# Reading a minibinder's interface with a Rossmann-like protein

The surface this binder covers combines an exposed strand edge, an acidic turn and a largely hydrophobic patch of helices and loops. It belongs to an NAD(P)-binding Rossmann-like domain-containing protein from Duganella.

Target sequence: MNAISFHVAVVGASSAGLACAQLLRDCGGSVSMFDPAQGATILDIWHDEGWRLASREQGTSTGRHDALVLALPAMKAVELLEPLLPMTAMRAFTMAPSRDNCLWLPAVHVGLCGDWLCSGKVRDGALSGRALAARLLHDRATLTTSSSYN

The 93-residue starting minibinder: SEEKRLAAIYWDEDEDGNIVRASQFVFKSQAELDLLNKYMKEMKGWDGYIEVELTEEEAEEIHRLIQKLRKGTITKEERKKLKKLIEEKKKEQ

The predicted pose of the binder on its target:
Amino acid sequence: MNAISFHVAVVGASSAGLACAQLLRDCGGSVSMFDPAQGATILDIWHDEGWRLASREQGTSTGRHDALVLALPAMKAVELLEPLLPMTAMRAFTMAPSRDNCLWLPAVHVGLCGDWLCSGKVRDGALSGRALAARLLHDRATLTTSSSYN
Amino acid sequence: SEEKRLAAIYWDEDEDGNIVRASQFVFKSQAELDLLNKYMKEMKGWDGYIEVELTEEEAEEIHRLIQKLRKGTITKEERKKLKKLIEEKKKEQ
């Protein structure tokens, strides 16, 4: 798998974020992890031909990512997304657990994962992270299986 | 002069027409923009919307103004500049 053609930023090194990153990497994705414990507290995100991030410690990232994963508590994910999206979208994110155990927004290539999104008996962040990775990979494969692979 | 890139700008206005919230997305393709715009419309989102072609410098200036708007550090003059930039791009449609 050509990892150079598919870059994902994962914000939050929770059990959900780590599980998501592991599955993406296992499937050939290039993953950058951002977490305060590693000196990368993300304060802002924006879309400019891919996702760009700004951290408190290091400023604006030099790279652009094809997709963004927010493996954060709901309130922190909302703080990052609220400026970018309609207010009604933000309310939908926080009103109920997802039957898919994650939220994937294909229009912006942003995913949310965490135990707060699990709808089953056991709230499992790693389950949520793997579910999100699967959704992202499925969407990526349908977009990248055309004649343009290299 | 730099190559122009495709952008979508969304905003809300107060009753006086001042921009109070805004978001900018810059894309590689029209297909990506169309998908985003469909999502934004389904969510009954924003007071205003425009598709524009921007140079890198234009996109960065609009981004900086939007960030100041978000943080509450935008001046009256900067808010007017943001609105003027959007209005100028609307006329070019």

Every structure and binding outcome here comes from prediction, not measurement. Each variant edits the running best, initially the starting design.

## The central strand and its surroundings

Binder Ser23 touches target Leu84 and hydrogen-bonds to its backbone, while Lys44 grazes target Thr88. Would Ser23 to Ala with Lys44 to Gly hurt the binder's grip?

No, predicted binding improves, and both edits carry forward. Ala23 touches Leu84 without the hydrogen bond, and Gly44 still grazes Thr88, so the contacts leave the gain unexplained.

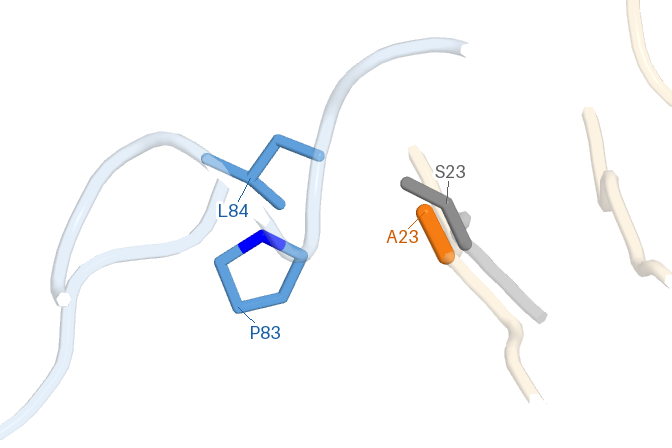
Ser23 to Ala beside target Pro83 and Leu84, with the old side chain gray, the new one orange and target residues blue. Here and below, any dashes link polar atoms that lie close in one sampled model; a bond that most other predictions lack is treated as absent in the text.

Phe25 rests on target His47 and Leu84, and Tyr39 on target Ala107. Does Phe25 to Asp with Tyr39 to Leu favor binding or disfavor it?

The prediction strongly disfavors it, and no reliable pose emerges. Burying a carboxylate where a ring sat is probably costly, though either edit could contribute.

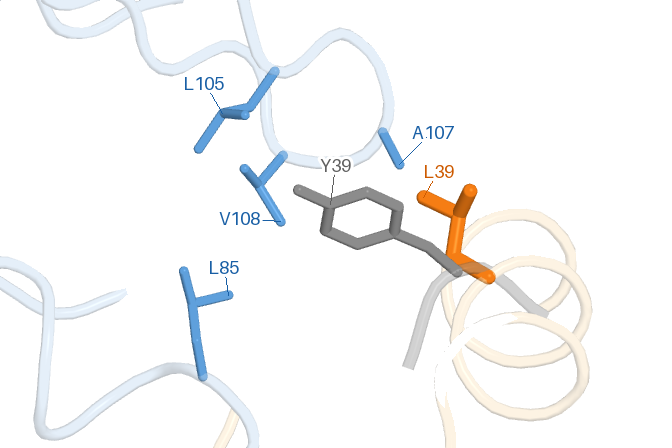
Tyr39 to Leu, overlaid on the earlier pose, near target Leu85, Leu105, Ala107 and Val108.

Arg5 forms salt bridges with target Asp48 and Glu49, close to target Arg64; Glu60 has no steady partner. Does Arg5 to Asn with Glu60 to Tyr make the binder stick better?

No, modelled binding worsens. Asn5 only brushes Glu49 and Tyr60 finds no lasting contact, making the lost salt bridges the likelier cause.

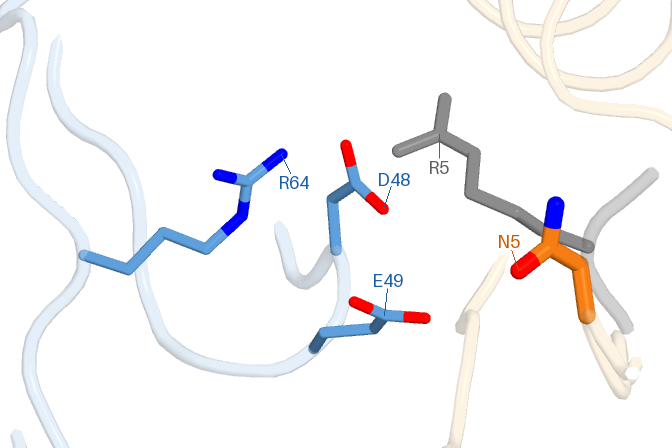
Arg5 to Asn near target Asp48, Glu49 and Arg64.

## Around the target's helix and adjoining loop

Gly44 grazes target Thr88. Arg70 pairs with target Asp44, hydrogen-bonds to the target's Glu79 backbone and leans on its Pro83. Would Gly44 to Leu with Arg70 to Tyr loosen the grip?

Yes, predicted binding falls sharply. Leu44 skims target Leu85 and Thr88. Tyr70 keeps Glu79 and Pro83 and adds target Glu82, but forfeits the salt bridge. Binder Met40 and Met43 also lose contacts, so the damage may come from either site.

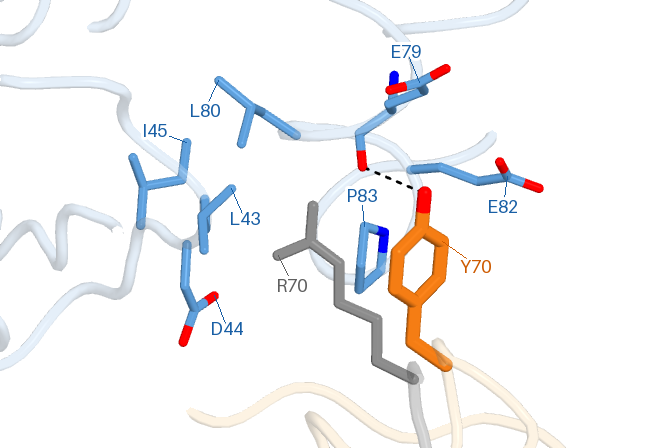
Arg70 to Tyr near target Asp44, Glu79, Glu82 and Pro83.

Arg21 hydrogen-bonds to the backbone of target Glu82 and Leu85 and lies against Met87. Does Arg21 to Trp help or hinder binding?

It greatly hinders modelled binding. Trp21 instead bonds to the target's Pro83 backbone and covers its Leu85 and Pro86, while binder Trp46 loses its hold on that stretch. The indole seems to displace a useful neighbor, and it offers fewer hydrogen-bond donors than arginine.

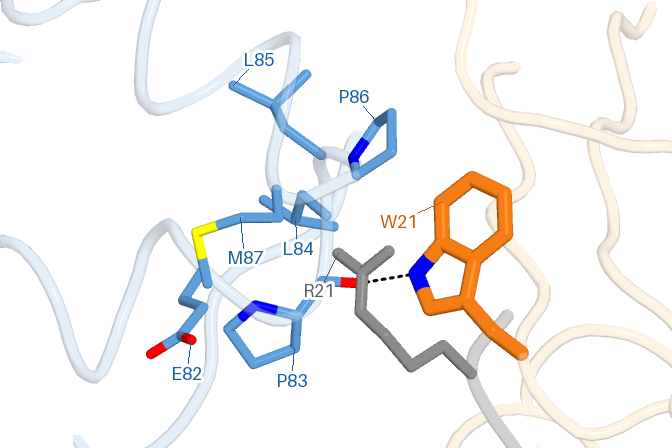
Arg21 to Trp along target Glu82 through Met87.

Ala23 touches target Leu84, and Arg70 holds target Asp44, Glu79 and Pro83. Does Ala23 to Ile with Arg70 to Pro tighten binding?

No, binding is expected to be far weaker. Ile23 still touches Leu84, but Pro70 has no steady contact and binder Arg21 loses its partners. Proline may distort the binder's second helix, and isoleucine may crowd the interface.

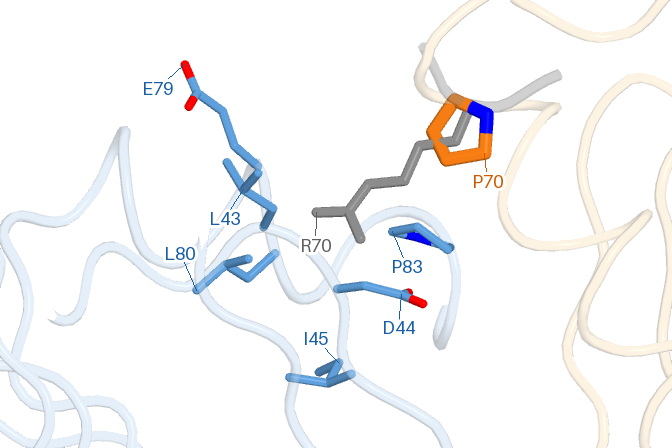
Arg70 to Pro near target Asp44, Glu79 and Pro83.

## The hydrophobic patch

Tyr39, on the binder's first helix, rests on target Ala107. Would Tyr39 to Phe weaken the binder's hold?

No, the predicted hold improves, and this becomes the running best. Phe39 reaches target Phe93 and Val108 as well as Ala107. Binder Met43 also gains Phe93, although Arg70 drops its backbone bond. This greasy patch probably suits a ring with no hydroxyl to strip of water.

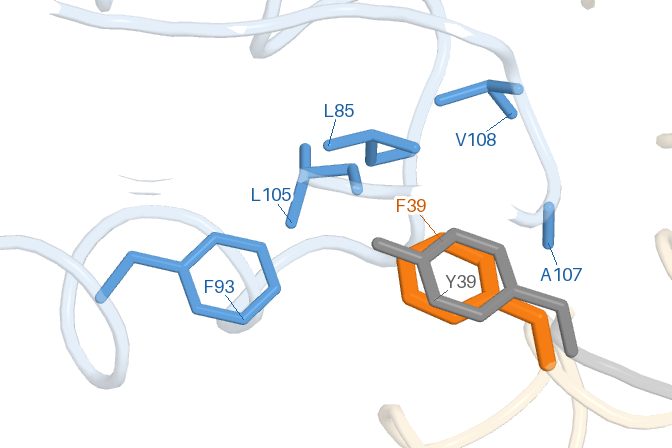
Tyr39 to Phe among target Phe93, Leu105, Ala107 and Val108.

Asp12 skims target Met87, while Phe25 lies against target His47 and Leu84. Does Asp12 to Arg with Phe25 to His favor binding or disfavor it?

It heavily disfavors computed binding. Arg12 has no steady partner. His25 touches Leu84 and bonds to its backbone but leaves His47, and binder Arg21, Phe39 and Trp46 each lose a packing contact. The smaller, polar ring is the likelier culprit, though it is not tested alone.

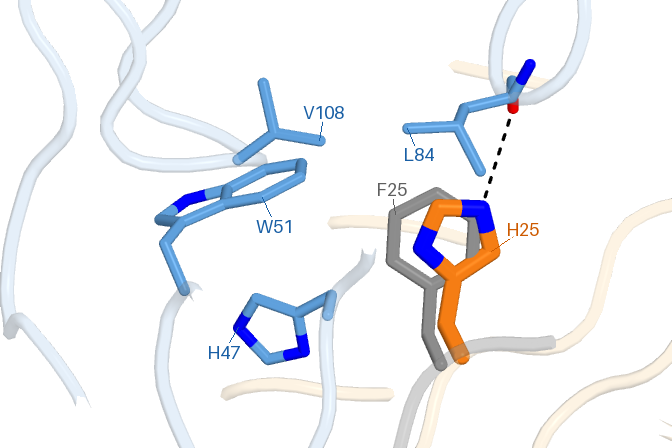
Phe25 to His among target His47, Trp51, Leu84 and Val108.

Val26 pairs its backbone with target His47 and Glu49 and touches Asp48; Met43 covers target Pro86, Ala89 and Phe93. Does Val26 to Ile with Met43 to Phe make the binder stick better?

No, predicted binding stays roughly level, and neither edit is kept. Both residues retain their partners, and the Phe43 backbone bonds to target Thr88, while binder Trp46 leaves Pro86. These hydrophobic replacements seem to do much the same job.

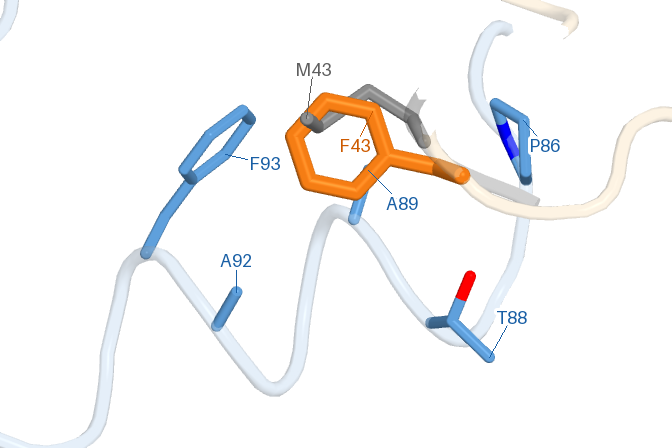
Met43 to Phe near target Pro86, Thr88, Ala89 and Phe93.

Phe25 contacts target His47 and Leu84, whereas Ala59, on the second helix, has no steady contact. Would Phe25 to Trp with Ala59 to Lys hurt the grip?

No, the modelled grip strengthens, and both edits join the running best. Trp25 adds target Trp51, Val108 and a hydrogen bond to the Leu84 backbone. Lys59 forms a salt bridge with target Asp48 as binder Arg5 gives one up. Fuller packing plausibly helps, but the two edits' shares cannot be separated.

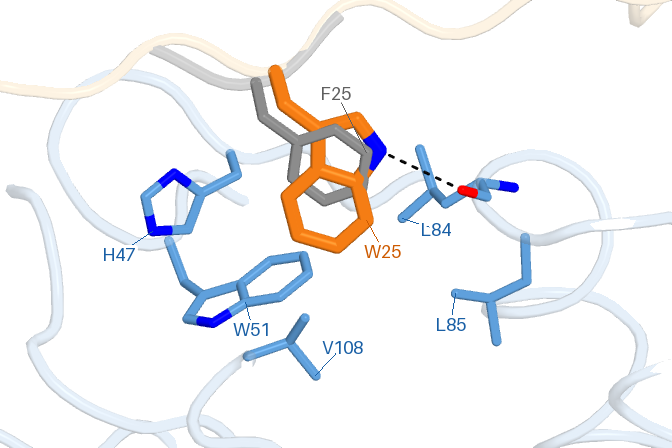
Phe25 to Trp among target His47, Trp51, Leu84 and Val108.

## The strand edge and acidic turn

Lys28, in a binder loop, lies against target Glu49. Does Lys28 to Arg favor binding or disfavor it?

Neither, the prediction suggests, so lysine stays. Arg28 adds a bond to the Glu49 backbone and a salt bridge with target Asp66, while binder Phe27 leaves target His47. Competition from water may make these new polar contacts worth little.

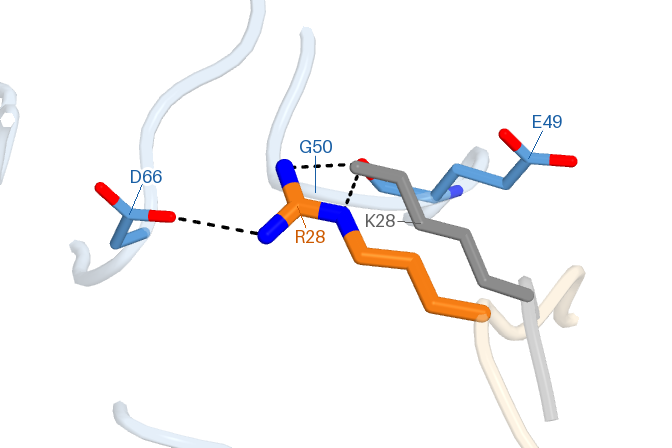
Lys28 to Arg near target Glu49, Gly50 and Asp66.

Phe27 leans on target His47. Does Phe27 to Ala improve the binder's hold?

No, computed binding is about the same, and the edit is set aside. Ala27 just brushes target Glu49, and binder Lys28 picks up target Asp66. The ring appears dispensable.

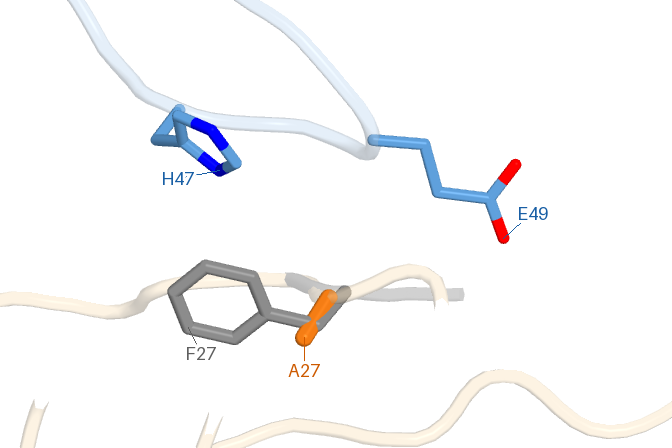
Phe27 to Ala beside target His47 and Glu49.

Val26 touches target Asp48 between its backbone bonds to His47 and Glu49. Would Val26 to Tyr weaken the grip?

Yes, severely, in the prediction. Tyr26 keeps those contacts, and binder Lys59 stops packing against Asp48, which hardly explains so large a drop. Valine and isoleucine both branch near the backbone, a shape that may support this strand better.

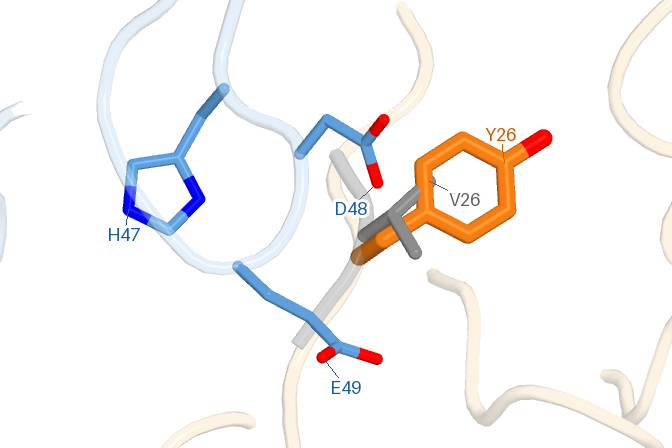
Val26 to Tyr beside target His47, Asp48 and Glu49.

Trp25 nestles among target His47, Trp51, Leu84 and Val108, and Gln67 hydrogen-bonds to target Asp44. Does Trp25 to Pro with Gln67 to Arg help or hinder?

Predicted binding is far worse. Arg67 makes a salt bridge with Asp44, but Pro25 scarcely reaches His47, and binder Phe27 and Phe39 lose contacts. Proline removes both the indole and a backbone NH, probably outweighing any benefit from the charge.

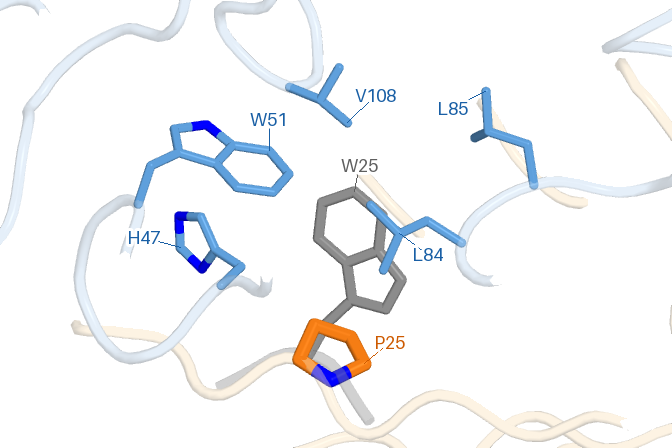
Trp25 to Pro among target His47, Trp51, Leu84 and Val108.

## Around the target's leucines

Ala23 touches target Leu84, and binder Trp46 spans target Leu84, Leu85 and Pro86. Does Ala23 to Ser with Trp46 to Phe make the binder stick better?

No, binding is expected to hold steady, leaving the running best unchanged. Ser23 keeps Leu84, while Phe46 keeps only Leu85 and Pro86. Binder Trp25 loses its hydrogen bond and Arg70 gains contacts, so the changes may cancel.

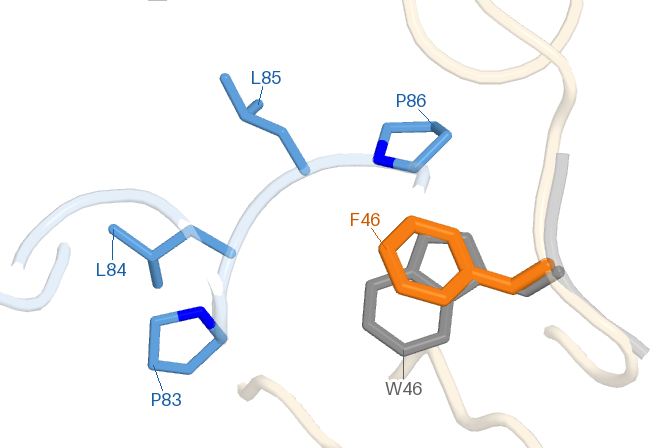
Binder Trp46 to Phe along target Pro83 through Pro86.

Lys28 touches target Glu49, and Phe39 now covers target Leu105, Ala107 and Val108. Would Lys28 to Leu with Phe39 to Val hurt the grip?

Yes, modelled binding weakens. Leu28 still touches Glu49, but Val39 reaches only Ala107, and binder Met43 loses target Phe93. Valine is probably too short for the patch, although the lost charge may also matter.

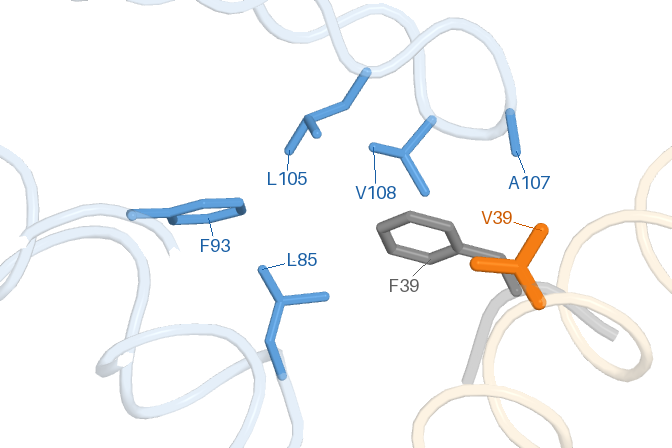
Phe39 to Val among target Phe93, Leu105, Ala107 and Val108.

Ala23 sits against target Leu84. Does Ala23 to Ser alone favor binding or disfavor it?

Neither, by prediction, and alanine stays. Ser23 keeps the contact and hydrogen-bonds to the Leu84 backbone without evident benefit. This hints that Gly44 drove the first variant's gain, though the surrounding design has since changed.

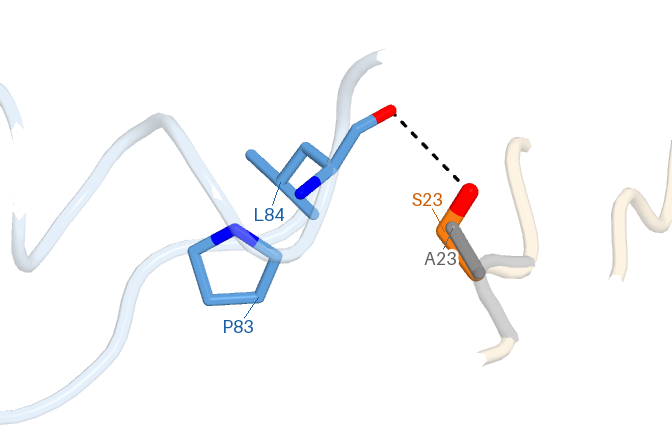
Ala23 to Ser beside target Pro83 and Leu84.

## The whole interface

The overall best carries Ser23 to Ala, Phe25 to Trp, Tyr39 to Phe, Lys44 to Gly and Ala59 to Lys, and is predicted to bind far better than the start, in a confidently modelled pose.

Its sequence: SEEKRLAAIYWDEDEDGNIVRAAQWVFKSQAELDLLNKFMKEMGGWDGYIEVELTEEEKEEIHRLIQKLRKGTITKEERKKLKKLIEEKKKEQ

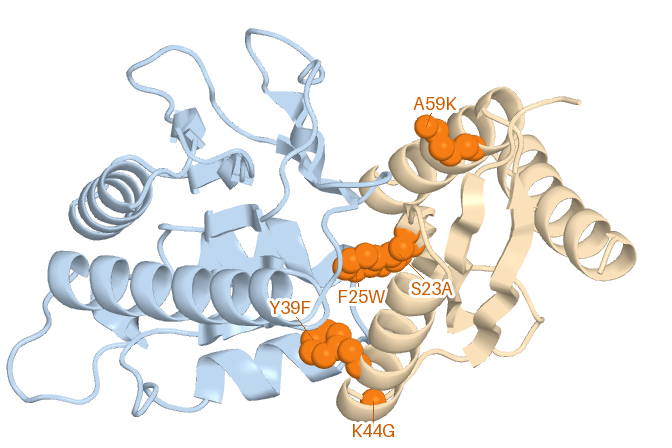
The final complex, with the target pale blue, the binder pale orange and side chains that differ from the start as orange spheres.

The predictions favor large aromatics on the target's hydrophobic patch, namely binder Trp25 and Phe39, supported by hydrophobic side chains at 43 and 46. They favor valine or isoleucine at 26 for pairing with the target's strand edge, and accept alanine or serine at 23. Around this core, they favor keeping Arg21 against the target's backbone, Arg70 beside target Asp44, positive charge near the acidic turn and probably glycine at binder position 44. Binder positions 27 and 28 look more forgiving.

The predictions argue against tryptophan at 21 and tyrosine at 26. Less directly, through paired edits, they also discourage aspartate, histidine or proline at 25, smaller aliphatic residues at 39, and giving up Arg70.